# Mutating a nanobody against an Actinomycetes zinc-finger protein

The target was a transcription factor zinc-finger domain-containing protein from Actinomycetes.

Target sequence, possibly a single domain: MWLVECPSFWDQGLIRPLVTEHGKVVLMCDSCTAVWRTPSGIDEFDHVEPEAPEWSIGSDTHVRPGTTRWAELADVTSAGWGDLRWRELP

Starting nanobody, numbered sequentially along the chain: EVQLVESGGGLVQPGGSLRLSCAASGFTFSNYNMSWVRQAPGKGLEWIGRINFFGKADYNPSLKSLVTISRDNSKNTLYLQMNSLRAEDTATYYCARDLYGGGFGGIDADIWGQGTTVTVSS

Folding the sequences together gives this model.
């Protein structure tokens, strides 16, 4: 599932909900891996750009490969975002 | 020791195809984005594209129709498929470990391979 196209200059990624190792739901571009903590931050470019090897997004939170999963409807609903216009992957 | 080793270069005829490989060792390959870059004789570096740790690739728009980047995390190997090769594709091709997802900040490669040479000539 995805919300909007990534606003990044260089990619055509989709911003998708991601469940972190601590169970929080964040939003990640599936191409450039930029991360937004909330949907409202996307239009304001309020993102972080995590880097290998830590893949830190701040607040002692990491999005390391293998420790996260793409969220499902139940996850985004529990995060309070169930009413957003989620789209199915192409 | 962290290493990237390209292979698969050589002589190919115009219109031909070639697949380059990049063998990675000494680090957790699946945790990193990877890029391909080339340098034609007497020219500067030209970014070809990158593939993120999810396996999604982004390309230099001028090359997008000619190349495909893929990775096999189980083999610690990055690939570059090139099709419809032209004389101007003659270059040394490098793989690079890219610290960045990239779209907002460009390429940030910390480790480079030694390169493999592709010559497109009749």
């Amino acid at each position: 599932m995805w919300l909007v196209e990534c606003p990044s200059f260089w990619d055509q990624g989709l911003i998708r909900p991601l469940v972190t190792e601590h169970g929080k739901v964040v939003l990640m571009c599936d191409s450039c891996t930029a991360v937004w903590r909330t949907p409202s931050g996307i239009d304001e470019f309020d993102h972080v750009e995590p880097e290998a090897p830590e893949w830190s997004i701040g607040s002692d939170t990491h999005v390391r490969p293998g420790t996260t999963r793409w969220a499902e409807l139940a996850d985004v609903t529990s995060a309070g975002w169930g009413d957003l216009r989620w789209r199915e992957l192409p | 020791e962290v290493q990237l080793v390209e292979s698969g270069g050589g002589l190919v005829q115009p219109g031909g195809s070639l697949r380059l490989s990049c063998a990675a060792s000494g680090f957790t390959f699946s945790n990193y984005n990877m890029s391909w870059v080339r340098q034609a004789p007497g020219k500067g570096l030209e970014w070809i594209g990158r593939i993120n740790f999810f396996g999604k690739a982004d390309y230099n728009p001028s090359l997008k129709s000619l190349v495909t980047i893929s990775r096999d995390n189980s083999k610690n190997t990055l690939y570059l498929q090139m099709n419809s090769l032209r004389a101007e594709d003659t270059a040394t091709y490098y793989c690079a470990r890219d610290l960045y997802g990239g779209g907002f900040g460009g390429i940030d490669a910390d480790i480079w391979g030694q390169g493999t040479t592709v010559t497109v000539s009749s």

All structures and outcomes described here are computed predictions, plausible but not verified by measurement.

## Trial 1

Phe53, in the binder's CDR2, rested against target Thr33, Trp55 and Pro65. Mutating Phe53 to Val was predicted to improve binding, and the variant became the current lead. Valine kept the Trp55 and Pro65 contacts but gave up Thr33, while binder Phe104 lost its packing against target Trp36. A compact hydrophobic group may fit this tryptophan and proline surface more easily than a phenyl ring.

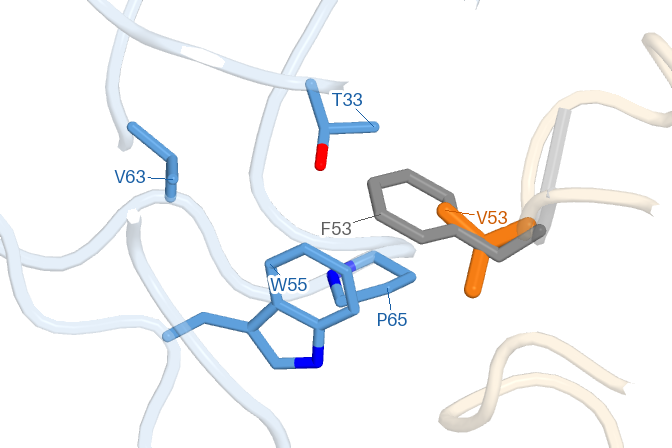
Phe53 to Val, with the old side chain gray, the new one orange, and target Thr33, Trp55, Val63 and Pro65 blue. Dashes in these pictures mark polar contacts in a single prediction; only those that persist from model to model count as bonds in the text.

## Trial 2

Asp58 to Leu in CDR2 was paired with Asp108 to Gly in CDR3. Asp58 had hydrogen-bonded to target Ser31 and lain near target Asp11, while Asp108 had sat near target Glu51. The pair was expected to reduce affinity sharply. No reliable pose emerged, even though both mutations removed a potential charge repulsion.

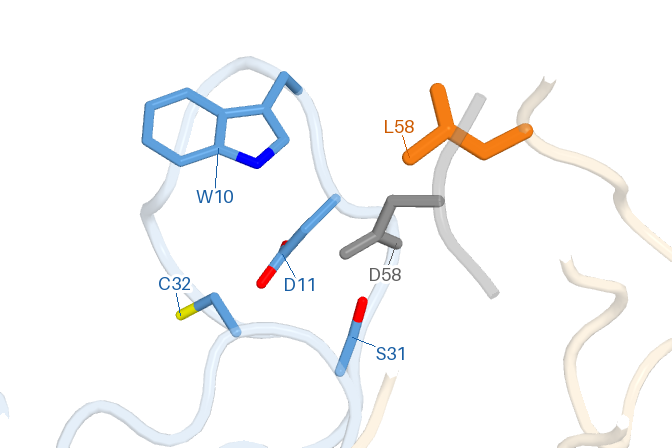
Asp58 to Leu, with target Trp10, Asp11, Ser31 and Cys32.

## Trial 3

Asp58 to Leu was next made alone, again removing the hydrogen bond to target Ser31. This too was predicted to impair binding severely, leaving the binder's placement uncertain. The mutation was therefore harmful even without Gly108, perhaps because this particular lead relied on the Ser31 bond.

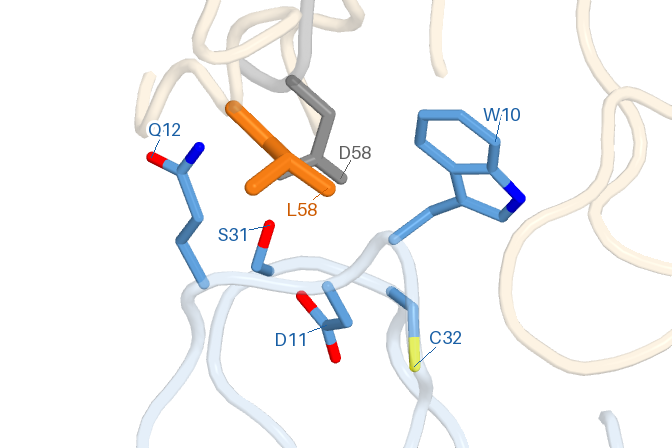
Asp58 to Leu beside target Trp10, Asp11, Gln12, Ser31 and Cys32.

## Trial 4

This trial combined Tyr32 to Ile in CDR1 with Tyr100 to Val in CDR3. Tyr32 had leaned on target Ala52, and Tyr100 had grazed target Cys32. Together the mutations were predicted to destabilize the complex greatly, and no dependable pose was found. Shorter aliphatic groups may not have replaced the broad rings, but neither mutation was tested separately.

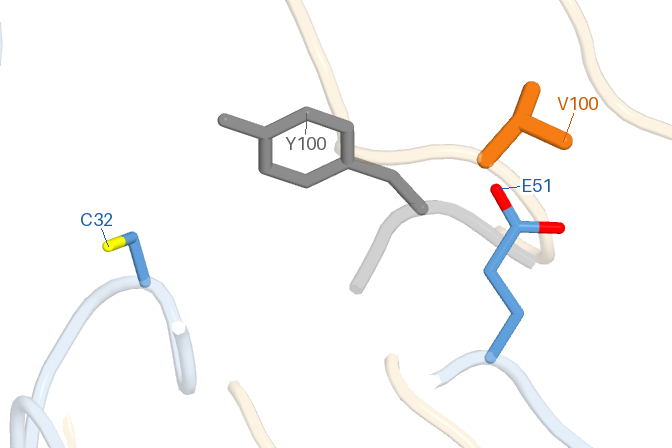
Tyr100 to Val, overlaid on the lead's pose, with target Cys32 and Glu51.

## Trial 5

Leu99 to Arg changed a CDR3 residue in faint contact with target Glu51 and Ala52. Predicted affinity was essentially unchanged, so the current lead was kept. Arginine packed against Glu51, formed a salt bridge with it and shared a backbone hydrogen bond with Ala52. Binder Phe104 also gained contacts with target Cys6, Cys32 and Ala34. The cost of stripping water from the charged groups may have offset these additions.

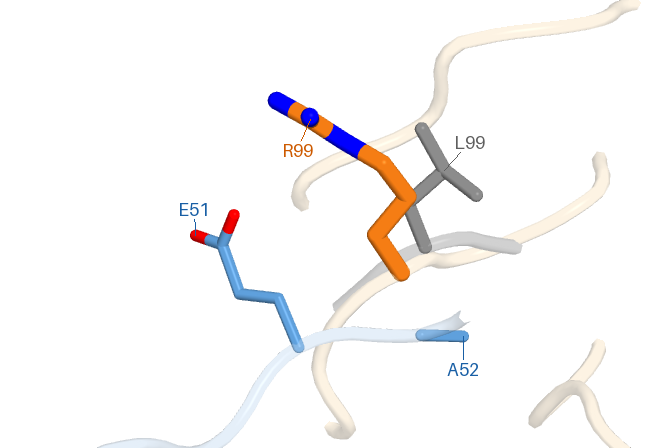
Leu99 to Arg, with target Glu51 and Ala52.

## Trial 6

Asn31 in CDR1 hydrogen-bonded to target Trp55 and the backbone of target Pro53. Mutating Asn31 to Gly was expected to reduce affinity. Only a bond from the binder's backbone to Trp55 survived, suggesting that the amide side chain had helped secure the loop.

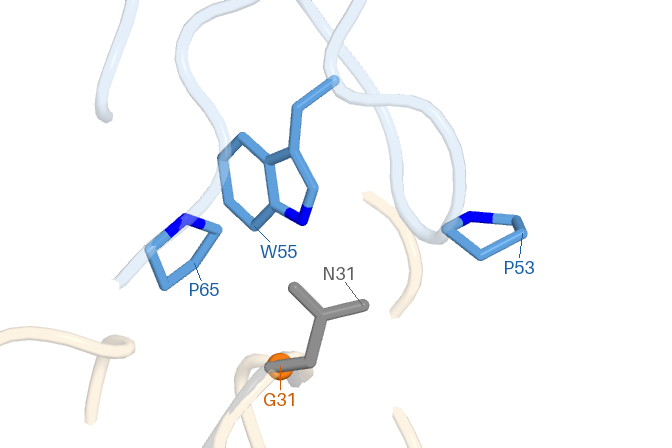
Asn31 to Gly near target Pro53, Trp55 and Pro65.

## Trial 7

Asp58 to Gln put a longer, neutral amide in place of the acid that bonded to target Ser31 near Asp11. The mutation was predicted to impair binding severely, and the binder could not be placed with confidence. Polarity alone apparently could not substitute for aspartate in this lead.

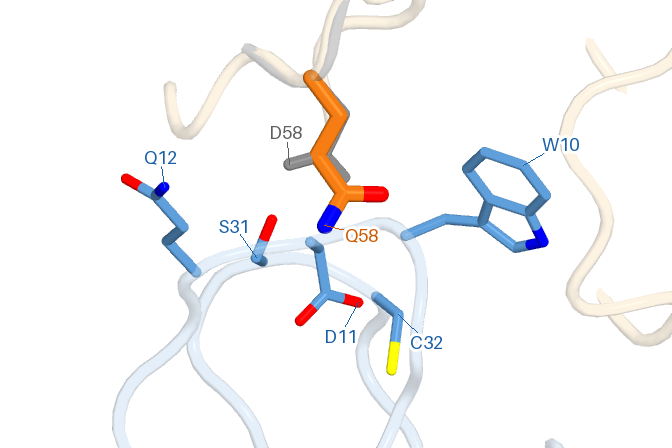
Asp58 to Gln, overlaid on the lead's pose, near target Trp10, Asp11, Gln12 and Ser31.

## Trial 8

Asn52 in CDR2 hydrogen-bonded to the backbone of target Asp30 and Ser31. Changing Asn52 to Glu was predicted to destabilize the complex greatly, with no trustworthy pose. Glutamate cannot donate hydrogen bonds as an amide does, and its charge may also have been unwelcome beside Asp30.

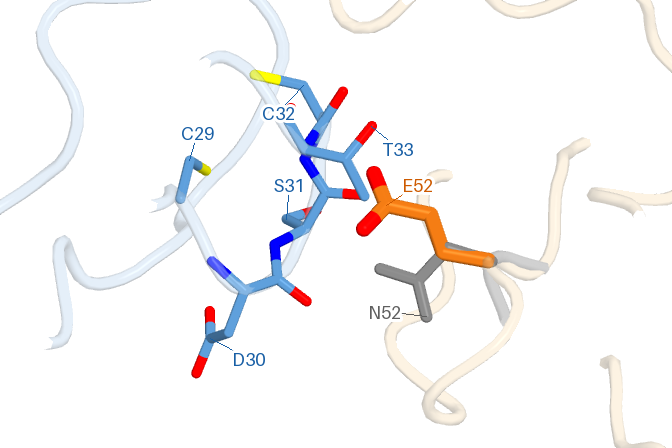
Asn52 to Glu, overlaid on the lead's pose, with target Cys29 through Thr33.

## Trial 9

Gly101 to Asp added a side chain where CDR3 skimmed target Cys32 through Ala34 and Glu49 through Glu51. It was expected to reduce affinity. The pose shifted, and aspartate only brushed Cys32 and Glu49. Binder Asn31, Phe54 and Tyr100 gained contacts with target Ala52, Pro65 and Asp11, respectively. However, Asn31 lost its backbone bond to target Trp55, and binder Tyr32 and Phe54 left target Ala52 and Trp70. The loop may have needed glycine's small size or flexibility.

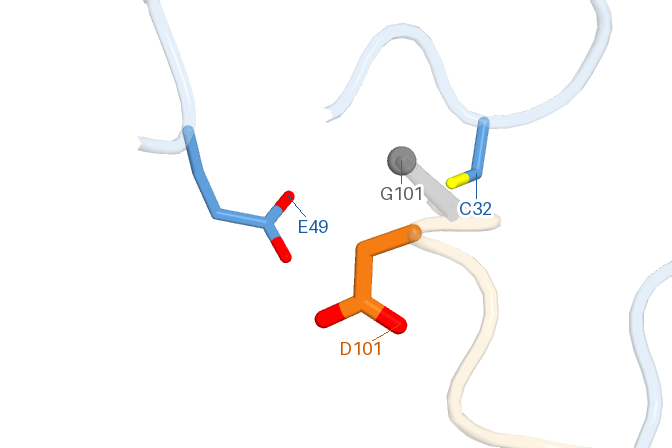
Gly101 to Asp, with the old binder overlaid on the new pose, beside target Cys32 and Glu49.

## Trial 10

Asn52 to Gln was combined with Phe104 to Tyr in CDR3. Asn52 had bonded to the target backbone at Asp30 and Ser31, while Phe104 had lightly touched target Ser8, Phe9 and Trp10. The combination was predicted to impair binding severely, and its pose was unresolved. Glutamine's extra methylene may have misplaced the amide, although the new tyrosine could also have contributed.

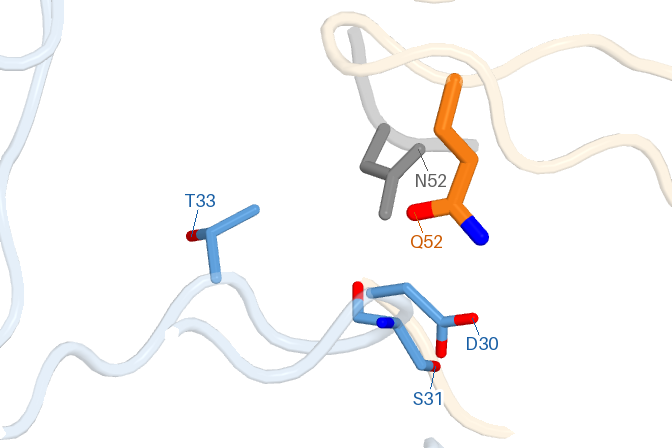
Asn52 to Gln, with target Asp30, Ser31 and Thr33.

## Trial 11

Phe54 in CDR2 lay against target Met28, Thr33 and Trp70. Mutating Phe54 to Leu was expected to reduce affinity sharply. No reliable pose remained, suggesting that this patch needed more than hydrophobicity. A flat aromatic ring often pairs well with methionine and tryptophan.

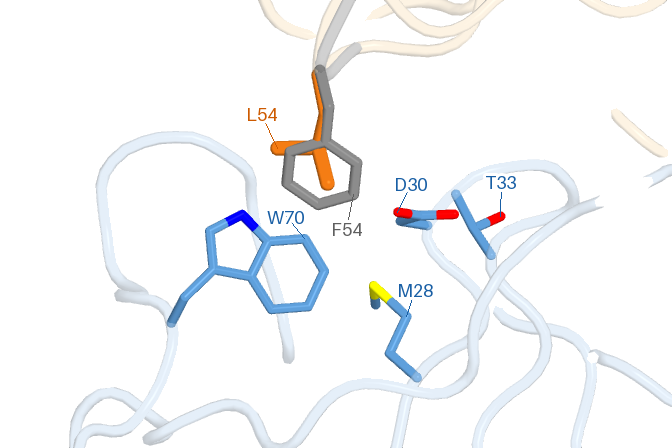
Phe54 to Leu, overlaid on the lead's pose, with target Met28, Asp30, Thr33 and Trp70.

## Trial 12

Val53 to Leu lengthened the side chain facing target Trp55 and Pro65. This was predicted to destabilize the complex greatly, leaving no convincing pose. Size alone could not explain it, since the larger phenylalanine had been accommodated. Valine's branching close to the backbone may have supplied a better shape.

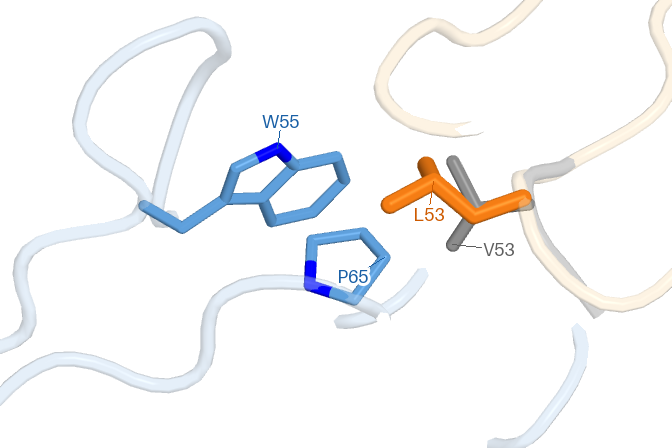
Val53 to Leu, overlaid on the lead's pose, with target Trp55 and Pro65.

## Trial 13

Gly101 to Ser placed a small, neutral side chain where CDR3 had skimmed the target around Cys32 and Glu49. The mutation was predicted to impair binding. Serine made no lasting target contact, and binder Asp108 no longer lay near target Glu51. Since aspartate was also disfavored here, the loss of glycine's backbone freedom seemed a likelier cause than charge alone.

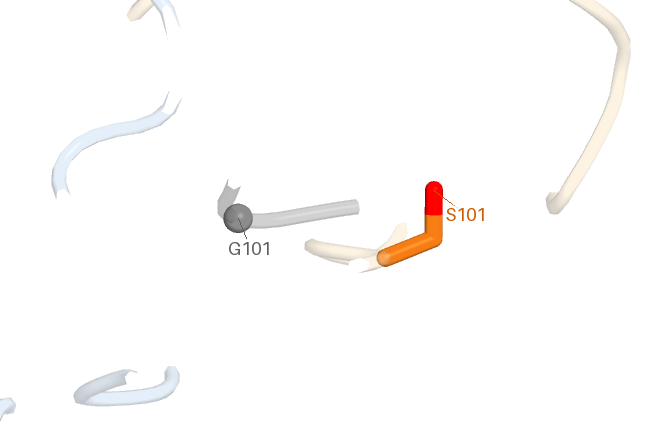
Gly101 to Ser, with the old binder overlaid on the new pose and no target residue near enough to draw.

## Trial 14

Asp98 to His and Leu99 to Arg were made together in CDR3. Asp98 had no consistent target contact, and Leu99 only grazed target Glu51 and Ala52. The pair was expected to enhance affinity, and both mutations joined Val53 in the current lead.

Arg99 formed a backbone-to-backbone hydrogen bond with Ala52, while His98 found no regular partner. Binder Lys56 stopped packing against target Ser31, and binder Asp108 no longer sat near the like charge of Glu51. Because Arg99 alone had made little difference, His98 probably mattered, by itself or together with arginine, perhaps by altering the loop's shape or charge.

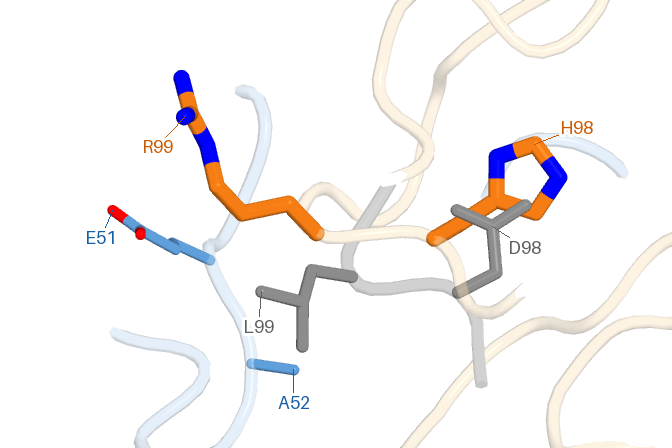
Asp98 to His and Leu99 to Arg, with target Glu51 and Ala52.

## Trial 15

Ser30 to Tyr in CDR1 accompanied Tyr100 to Pro. Ser30 had brushed target Pro65, and Tyr100 had lightly touched target Glu49, Pro50 and Glu51. These mutations were predicted to impair binding severely, and no clear pose emerged. Proline may have distorted CDR3, or the new tyrosine may have crowded CDR1.

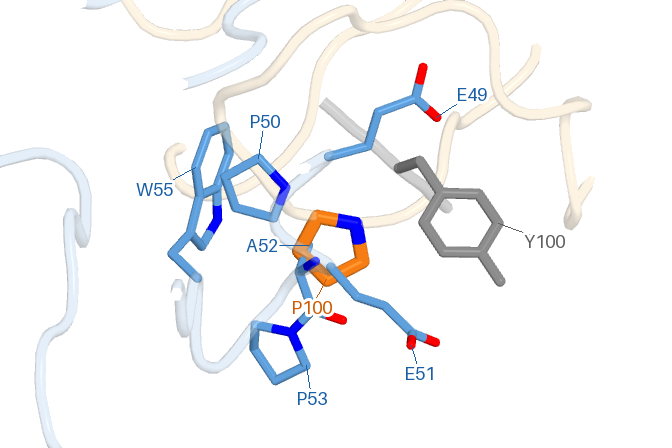
Tyr100 to Pro, overlaid on the lead's pose, with target Glu49 through Pro53 and Trp55.

## Trial 16

Asn33 to Arg in CDR1 was paired with Gly101 to Ile. Both original residues had grazed target Cys32, and Asn33 also lay at the edge of target Thr33 and Trp55. The pair was predicted to destabilize the complex greatly. The binder's position became uncertain, possibly because one or both bulky replacements lacked room.

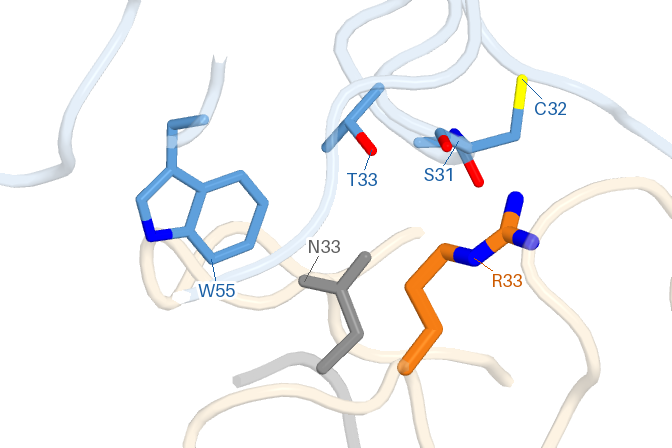
Asn33 to Arg beside target Ser31, Cys32, Thr33 and Trp55.

## Trial 17

CDR2 received both Arg50 to Ser and Phe54 to His. Arg50 had made glancing contact with target Ser31 and Cys32, while Phe54 had rested on target Met28 and Trp70. The mutations were expected to reduce affinity sharply and gave no dependable pose. Histidine may have been too small and polar for the patch, though the loss of arginine could also have mattered.

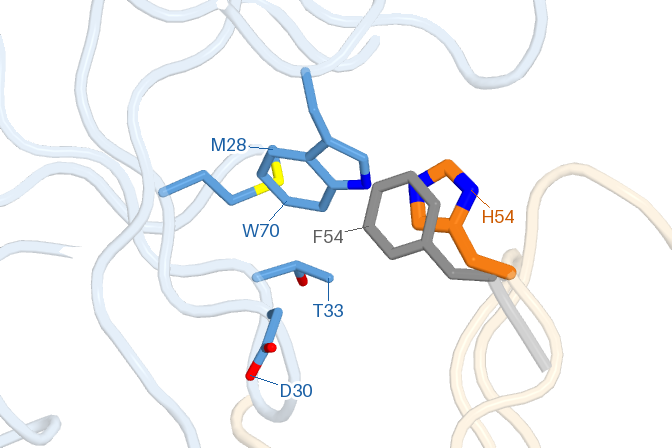
Phe54 to His, overlaid on the lead's pose, with target Met28, Asp30, Thr33 and Trp70.

## Trial 18

Asn52 to Tyr replaced the amide bonded to the backbone of target Asp30 and Ser31 with a phenol ring. It was predicted to impair binding severely, again without a credible pose. Like glutamate and glutamine, tyrosine probably could not reproduce asparagine's close hydrogen-bonding geometry.

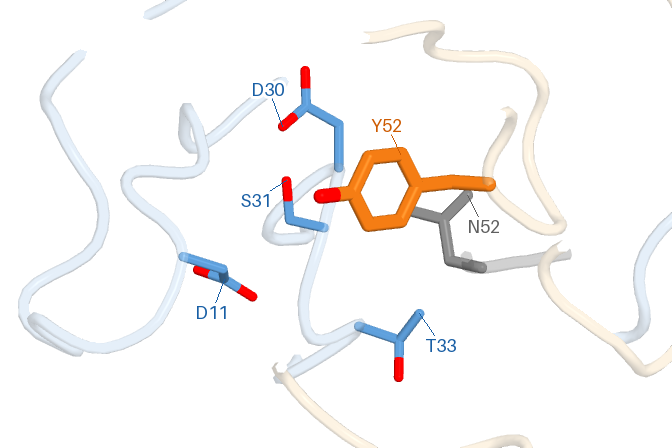
Asn52 to Tyr near target Asp11, Asp30, Ser31 and Thr33.

## Trial 19

Asp58 to Leu was tried on the current lead, where aspartate still hydrogen-bonded to target Ser31. This time the mutation was predicted to stabilize the complex, and it was kept. Leucine nestled against target Trp10, Asp11 and Gln12. Binder Phe54 gained packing with target Asp30, binder Lys56 regained it with Ser31, and binder Arg99 formed a salt bridge with target Glu54.

This variant differed from that of trial 3 only by His98 and Arg99. The revised CDR3 may have anchored the binder well enough for position 58 to trade a hydrogen bond for nonpolar packing.

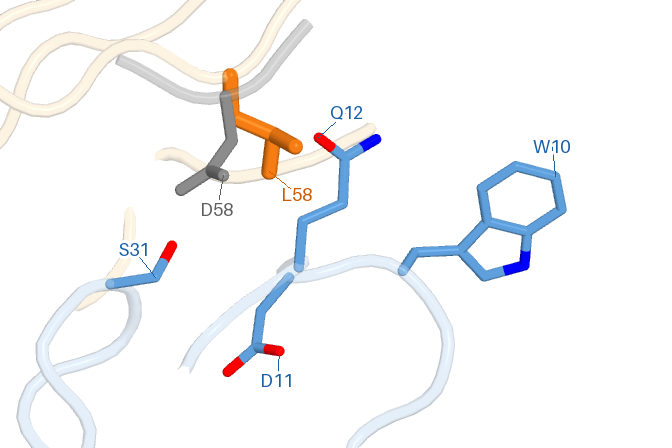
Asp58 to Leu, with target Trp10, Asp11, Gln12 and Ser31.

## The final design and the target's preferences

The best design carried Phe53 to Val, Asp58 to Leu, Asp98 to His and Leu99 to Arg. Together these were expected to enhance affinity greatly over the starting nanobody, and the interface was modelled with confidence.

Final sequence: EVQLVESGGGLVQPGGSLRLSCAASGFTFSNYNMSWVRQAPGKGLEWIGRINVFGKALYNPSLKSLVTISRDNSKNTLYLQMNSLRAEDTATYYCARHRYGGGFGGIDADIWGQGTTVTVSS

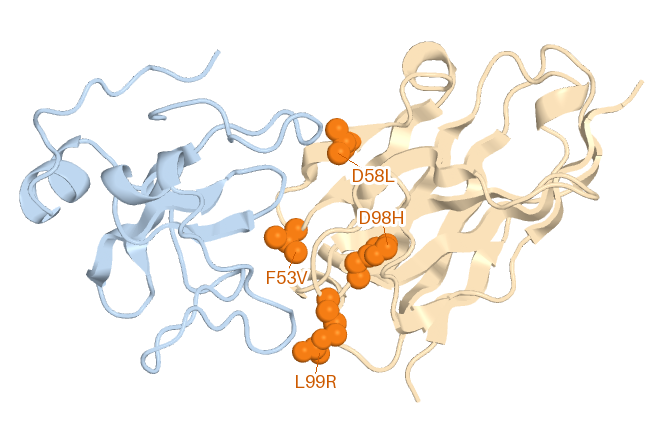
The final complex, with the target pale blue, the binder pale orange and the mutated side chains as orange spheres.

The predictions favored an interface built around the binder's CDR2. Its polar residues held the target's Asp30 and Ser31: the short amide of Asn52 bonded to their backbone, Arg50 bonded to Ser31, and Lys56 formed a salt bridge with Asp30. Its nonpolar residues needed particular shapes, with compact Val53 on target Trp55 and Pro65, and aromatic Phe54 on target Met28 and Trp70. Leu58 suited the surface around target Trp10, but only once His98 and Arg99 were present.

In CDR3, the favored design paired His98 with a positive Arg99 facing target Glu51 and Glu54. It kept the Tyr100 ring against target Cys32 and Glu49 through Glu51, and a flexible glycine at 101. In CDR1, it retained Asn31 at target Trp55 and Tyr32 on target Ala52.

The predictions argued against longer or bulkier residues at binder position 52, leucine at 53 or 54, glycine at 31 and added side chains at 101. They also favored retesting a rejected mutation after another part of the interface had changed.